The target is a glyoxalase-like domain-containing protein from Streptomyces.

Target sequence: MDLGVRAIDLAELRVWYDRLLAELEGTRFEVTWQPPVPNRPKQSACLGLDGPDRLGALMVWDSGEAQLQLADAAGGEVSDETLELTDERQLARSVARMKAWVVAGESTGSEESA

Starting minibinder sequence: MNKKKERRKKLFKEYFELLKLILRDRGPDGIPPSFTVKVDDNDDDIISLIEKLKEYYEFYKKKQ

The two are predicted to dock like this:
Amino acid sequence: MDLGVRAIDLAELRVWYDRLLAELEGTRFEVTWQPPVPNRPKQSACLGLDGPDRLGALMVWDSGEAQLQLADAAGGEVSDETLELTDERQLARSVARMKAWVVAGESTGSEESA
Amino acid sequence: MNKKKERRKKLFKEYFELLKLILRDRGPDGIPPSFTVKVDDNDDDIISLIEKLKEYYEFYKKKQ
């Protein structure tokens, strides 16, 4: 009864890559993309964001599993968070979390949490 | 100017790339539980993690 239903369309993650690449052009932030590879039972892609002080990577499988990696080289912290994404809104929120983390590393203080 | 931060950034990036390769090859069943690692001035915890992951990945590649 599995009729090929995917939880996440990886093309949507590619859209976020394109948007971030355009938004951050000319800044100190680098955006990276790892496309799906053939011959895998589950397809995955990875959207990365590299800032002056902080790093982020969001790896997503089309079955809905995801890994959100966040790092702060200035403060000395790295985290891995396992996520279950069920729709495009949850995917967008995860991208927003990664972006907010990395961008906040350039501004002083943790304004998001304060 | 901050050599410690730059070294740490390189280590974190190496960790990200290594885990990304492992997970891409293993699939989502290889995802570790959620965790946070705080690294002190010596960076020993992240260096140890990278070394363990490199050893695992070399062993995994030999089985391919």

All structures and binding outcomes described here are computed predictions rather than measurements.

For the binder mutation Lys13→Arg, the prediction is that binding stays about level. Either side chain reaches from the binder's first helix to form a salt bridge with target Asp50, although arginine gives up the packing against target Leu55. The starting design remains the parent sequence, the best so far and the basis of the next mutant.

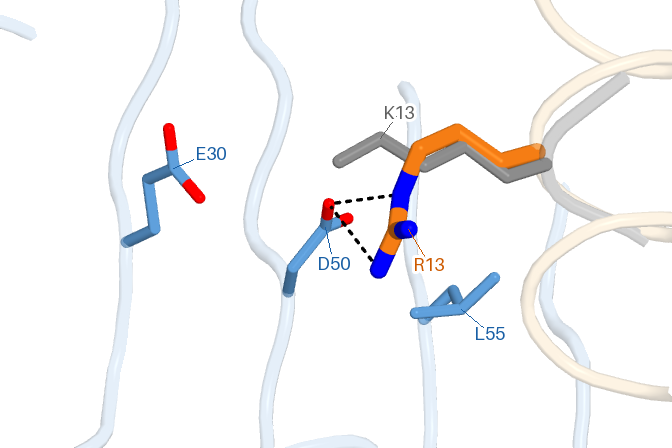
Lys13→Arg, with the old side chain in gray, the new one in orange, and target Glu30, Asp50 and Leu55 in blue. Throughout, dashed lines are the polar contacts of just the one model drawn; the text follows the consensus of the predictions, so the two can differ.

According to the model, Leu19→Ile likely has little effect on binding. This helix leucine only grazes target Gln69 and Asp80, whereas isoleucine rests against Gln69. The closer contact brings no evident advantage, and the mutation is dropped.

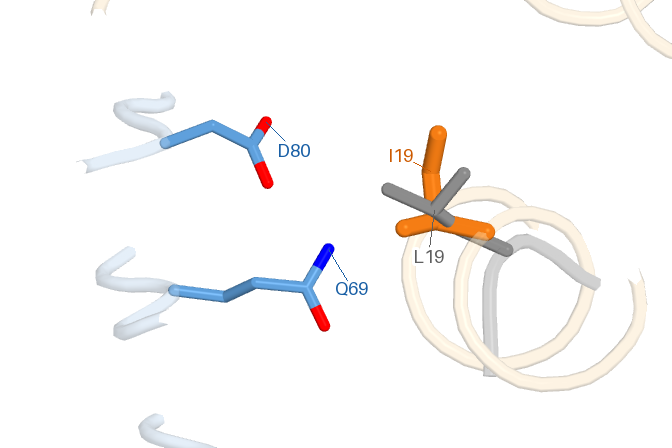
Leu19→Ile beside target Gln69 and Asp80.

The Thr36→Tyr mutant is predicted to be neutral for binding. Threonine, on the binder's strand, lies against target Glu77 and Ser79. Tyrosine adds a hydrogen bond to Glu77 but leaves Ser79, apparently an even exchange, so threonine stays.

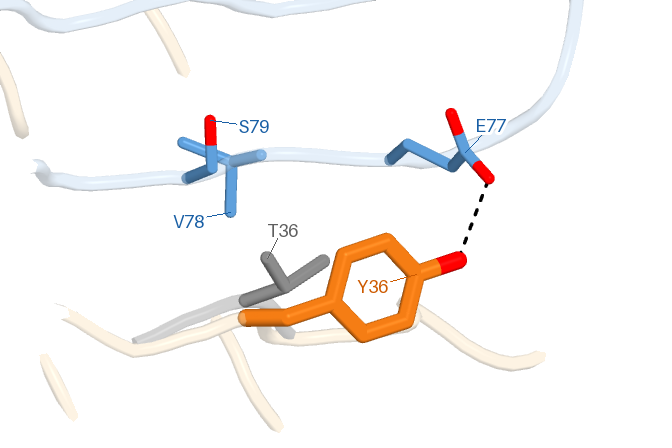
Thr36→Tyr with target Glu77, Val78 and Ser79.

After Phe16→Tyr, Leu23→His and Val37→Asn, the binder is expected to lose affinity relative to the parent sequence. Phe16 covers a largely nonpolar patch formed by target Leu55, Gly56, Ala57, Gln69, Leu70, Ala71 and Val78. Tyrosine hydrogen-bonds to the backbone of Leu70 and Ala71 but covers less of the patch. Binder His23 keeps leucine's contacts, while Asn37 retains the backbone bond to target Val78 without packing against it. Reduced nonpolar contact may explain the loss, though no single mutation can be blamed.

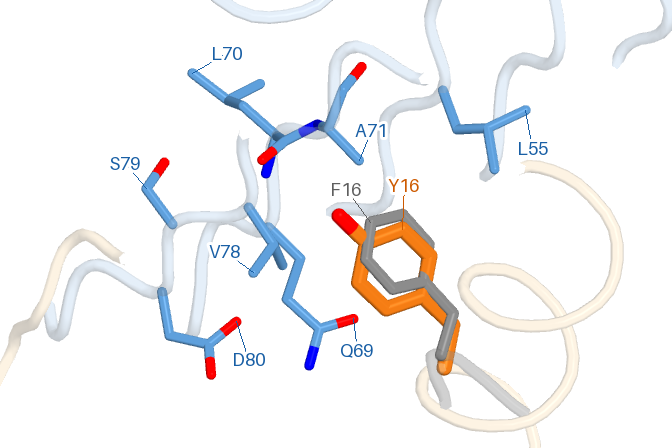
Phe16→Tyr among target residues including Leu55, Gln69, Leu70 and Ala71.

For Phe12→Arg, Leu19→Ala and Val37→Leu together, predicted binding is sharply down. The helix residue Phe12 spans target Ala71 to Ala73 and Gly76 to Val78, whereas arginine packs only against Ala73 and bonds to the Gly76 backbone. Binder Ala19 remains peripheral, and Leu37 loses the backbone bond to target Val78. Binder Lys5 and Arg8 also lose polar contacts, suggesting that helix and strand both loosen.

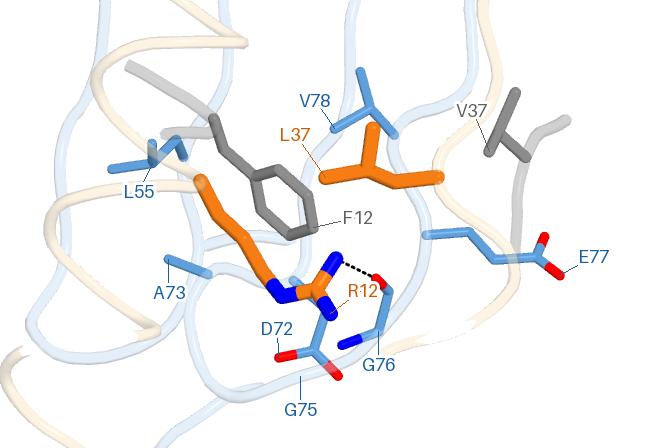
Phe12→Arg and Val37→Leu near target Ala73, Gly76, Glu77 and Val78.

The model indicates that combining Phe12→Val, Phe16→Tyr and Phe35→Arg likely diminishes binding. The small valine reaches only target Ala73 and Gly76. Tyrosine now hydrogen-bonds to target Asp50 and the Gly56 backbone, leaving Leu70, Ala71 and Val78. Arginine preserves the strand's backbone bond to target Asp80 but not the packing there. Each position sheds some packing, a plausible shared cause.

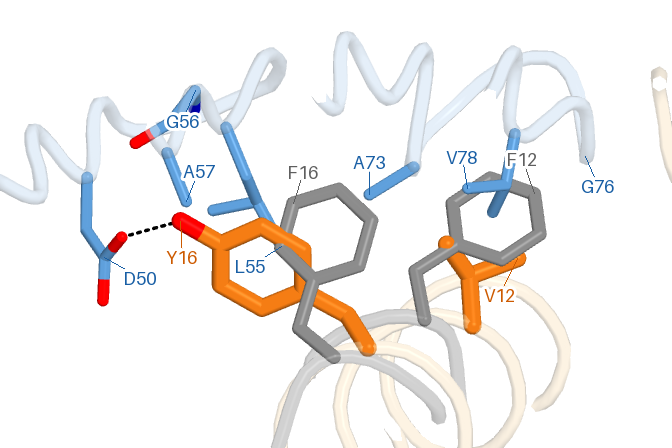
Phe16→Tyr and Phe12→Val near target Asp50, Gly56, Ala73 and Gly76.

The mutant carrying Phe12→His, Leu19→Phe and Ile31→Asn is computed to destabilize binding. Histidine keeps part of the phenylalanine footprint but misses target Asp72 and Glu77, and asparagine, in the binder's loop, abandons isoleucine's contacts with target Trp61 and Thr82. Binder Phe19 gains packing against target Gln67, Gln69 and Asp80, seemingly too little to compensate. The parent sequence is still the starting design.

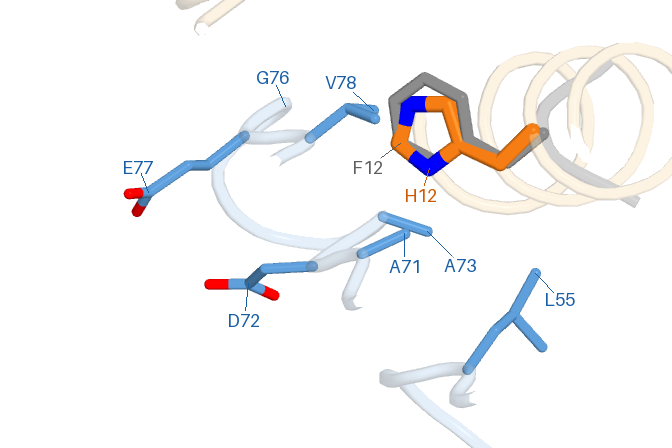
Phe12→His with target Ala71 to Ala73 and Gly76 to Val78.

With Val37→Leu alone, the binder is expected to gain affinity over the parent sequence. Both residues pair with the backbone of target Val78 and pack against it, so the local contacts do not explain the gain. Elsewhere, binder Lys5 and Lys20 pick up packing against target Asp53 and Met59, respectively, while other contacts lapse. The earlier loss involving Leu37 therefore probably depended on its accompanying mutations. This mutant becomes the parent sequence.

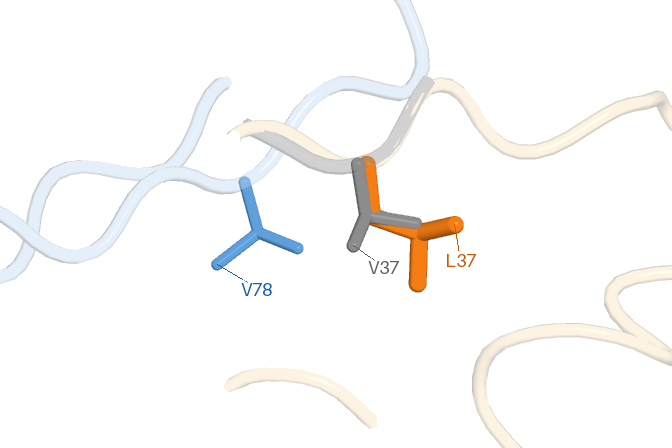
Binder Val37→Leu beside target Val78.

The call for Ser34→Asn is that predicted binding is essentially flat. Both loop residues hydrogen-bond to the backbone of target Thr82. Asparagine also leans against target Glu81, without apparent benefit, and serine is retained.

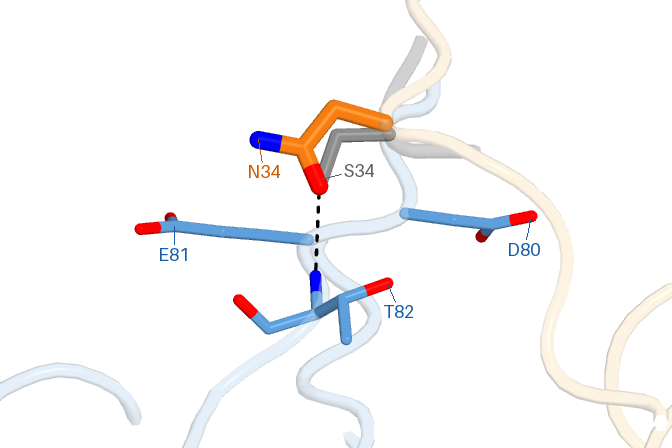
Ser34→Asn with target Asp80, Glu81 and Thr82.

From what the model says, Arg24→Thr likely enhances binding. Arginine, late in the binder's first helix, touches target Val37 but places its positive charge near target Arg40. Threonine keeps the Val37 contact and hydrogen-bonds to target Gln34. Relief of repulsion and the new bond may both contribute, and Thr24 joins the parent sequence.

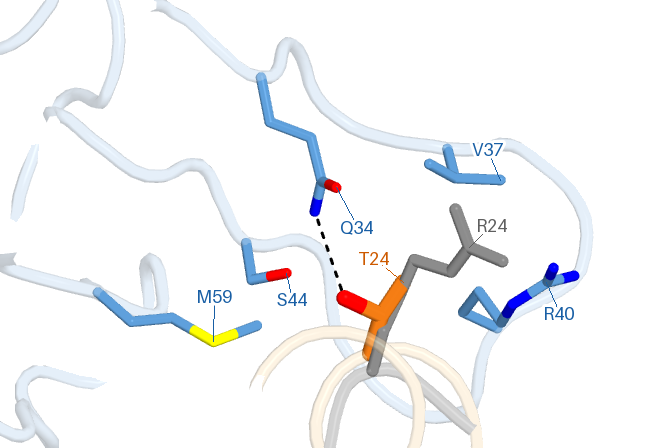
Arg24→Thr near target Gln34, Val37 and Arg40.

The combination of Lys5→Glu, Phe16→Met and Gly30→Ala is predicted to stabilize binding. Glutamate replaces a salt bridge to target Asp53 with a like-charge pairing. Methionine, flexible and nonpolar, holds target Leu55, Gly56, Ala57 and Gln69 but releases the rest of the phenylalanine patch. Position 30 makes no lasting contact before or after. Although binder Lys9 regains a bond to the backbone of target Pro52, the contacts do not readily explain the improvement. All three mutations enter the parent sequence, their separate effects unknown.

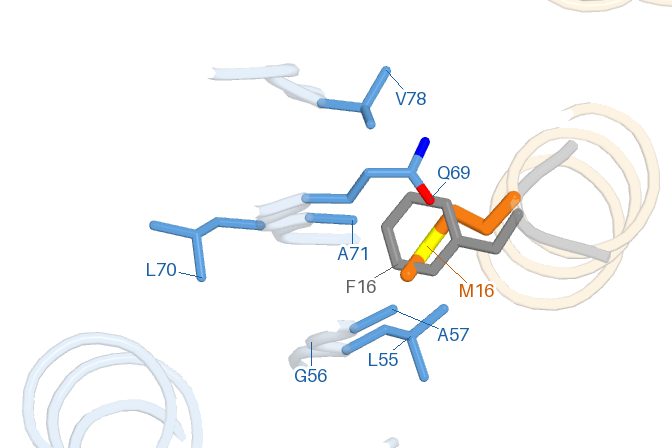
Phe16→Met among target residues including Leu55, Gly56, Ala57 and Gln69.

After Ser34→Asn in this new parent sequence, the binder is expected to show a loss in affinity. The bond from position 34 to target Thr82 survives, but binder Ile31 leaves target Trp61 and Thr82, and binder Pro32 loses its backbone bond to Thr82. A previously neutral mutation thus appears to unsettle the loop in this background, and it is discarded.

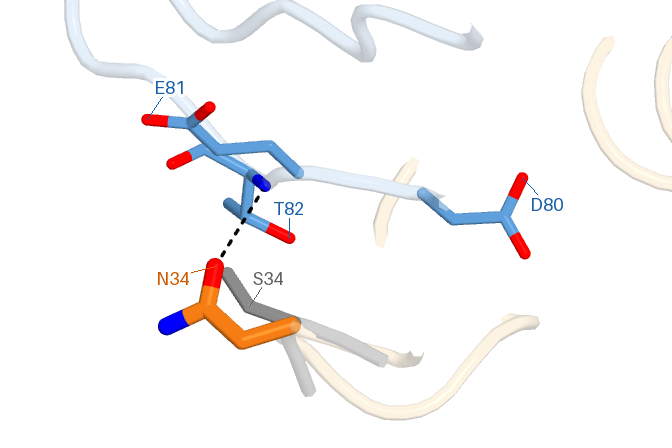
Ser34→Asn alongside target Asp80, Glu81 and Thr82.

For Gly27→Lys, computed binding falls steeply. The loop glycine only brushes target Trp61, and lysine finds no stable partner. Far along the helix, binder Glu5 and Arg8 lose packing against target Ala74 and Ala73, respectively. Glycine may permit a backbone turn that positions the helix, and it is kept.

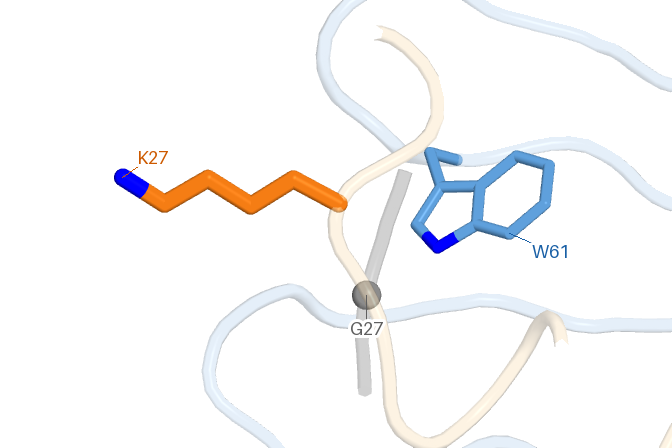
Gly27→Lys near target Trp61.

The model suggests that Leu23→Phe likely weakens binding. This helix leucine sits against target Met59 and Trp61, and phenylalanine keeps both while adding Gln67. The contacts alone do not account for the loss, though the rigid ring may fit less comfortably. Leucine stays.

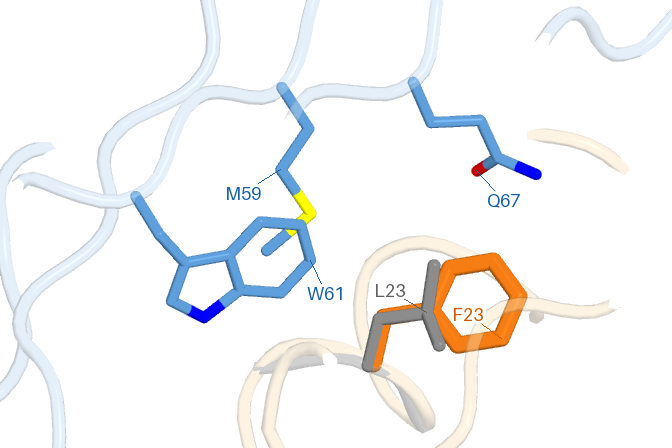
Leu23→Phe with target Met59, Trp61 and Gln67.

The mutant combining Leu19→Thr, Lys20→Asn and Ser34→Asn is modelled as destabilizing for binding. Threonine gains a hydrogen bond to target Gln69. Binder Asn20 trades packing against target Gln34 and Cys46 for a bond to Gln34 and contact with Met59, while binder Asn34 adds a backbone bond to target Asp80. However, binder Ile31 again leaves target Trp61 and Thr82, as with the preceding Ser34→Asn mutant, which may outweigh the new bonds. None of these mutations is kept.

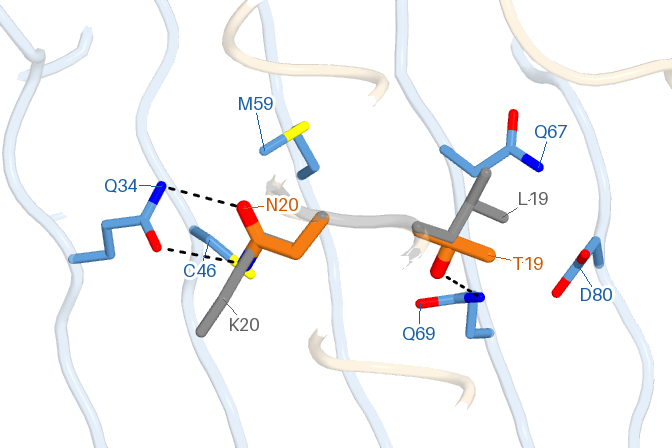
Lys20→Asn and Leu19→Thr near target Gln34, Cys46, Met59 and Gln69.

After Pro33→Asn, the binder is expected to have lower affinity than the parent sequence. Neither residue does more than skim target Thr82, yet the neighbouring binder Ile31 and Pro32 lose their hold on the target. Proline probably helps by restricting the loop's shape, and it is retained.

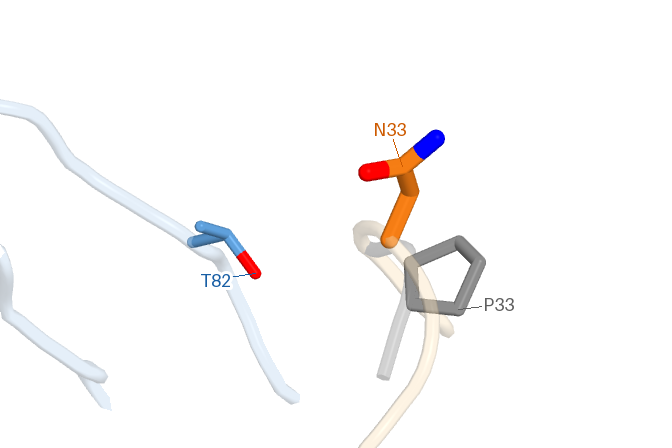
Pro33→Asn beside target Thr82.

For Leu19→Thr alone, the prediction is roughly unchanged binding. Threonine packs against and hydrogen-bonds to target Gln69, which leucine scarcely reaches, but the bond may only repay the cost of displacing water. The parent sequence stands.

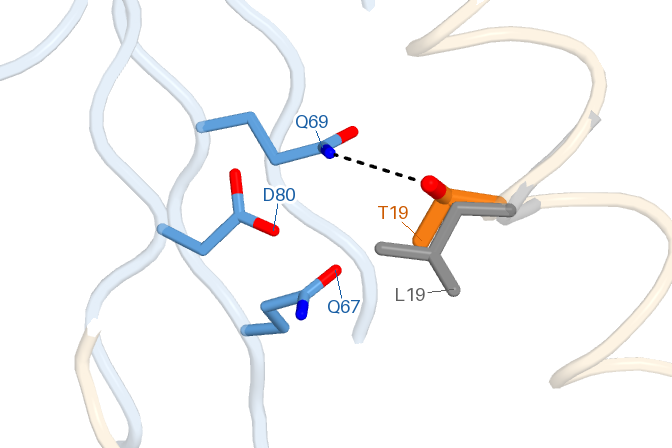
Leu19→Thr with target Gln67, Gln69 and Asp80.

The best design overall carries Lys5→Glu, Phe16→Met, Arg24→Thr, Gly30→Ala and Val37→Leu. It is predicted to bind far better than the starting design, with a confidently modelled interface.

Final sequence: MNKKEERRKKLFKEYMELLKLILTDRGPDAIPPSFTLKVDDNDDDIISLIEKLKEYYEFYKKKQ

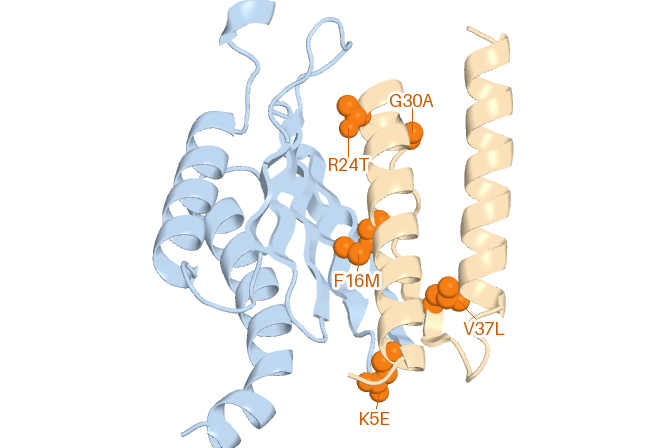
The final complex, with the target in pale blue, the binder in pale orange and the side chains that differ from the start as orange spheres.

The predictions favor a helix that lays nonpolar side chains on the target's strands: phenylalanine at binder position 12, methionine at 16 (tested only in combination) and leucine rather than phenylalanine at 23. Around them, binder Lys13 and Asp25 form salt bridges with target Asp50 and Arg40, and binder Tyr15 bonds to target Asp80. Position 24, close to target Arg40, does better with small, neutral threonine than with arginine. The binder's strand pairs through positions 35, 37 and 39 with the backbone of target Asp80, Val78 and Gly76, with leucine preferred at 37.

Between helix and strand, the predictions favor keeping Gly27, Pro33 and Ser34, with nonpolar Ile31 seated against target Trp61 and Thr82. New hydrogen bonds at positions 19 and 36 offer little. The changes to avoid, on this computed evidence, are those that disturb the loop and combinations that shrink the footprint of Phe12.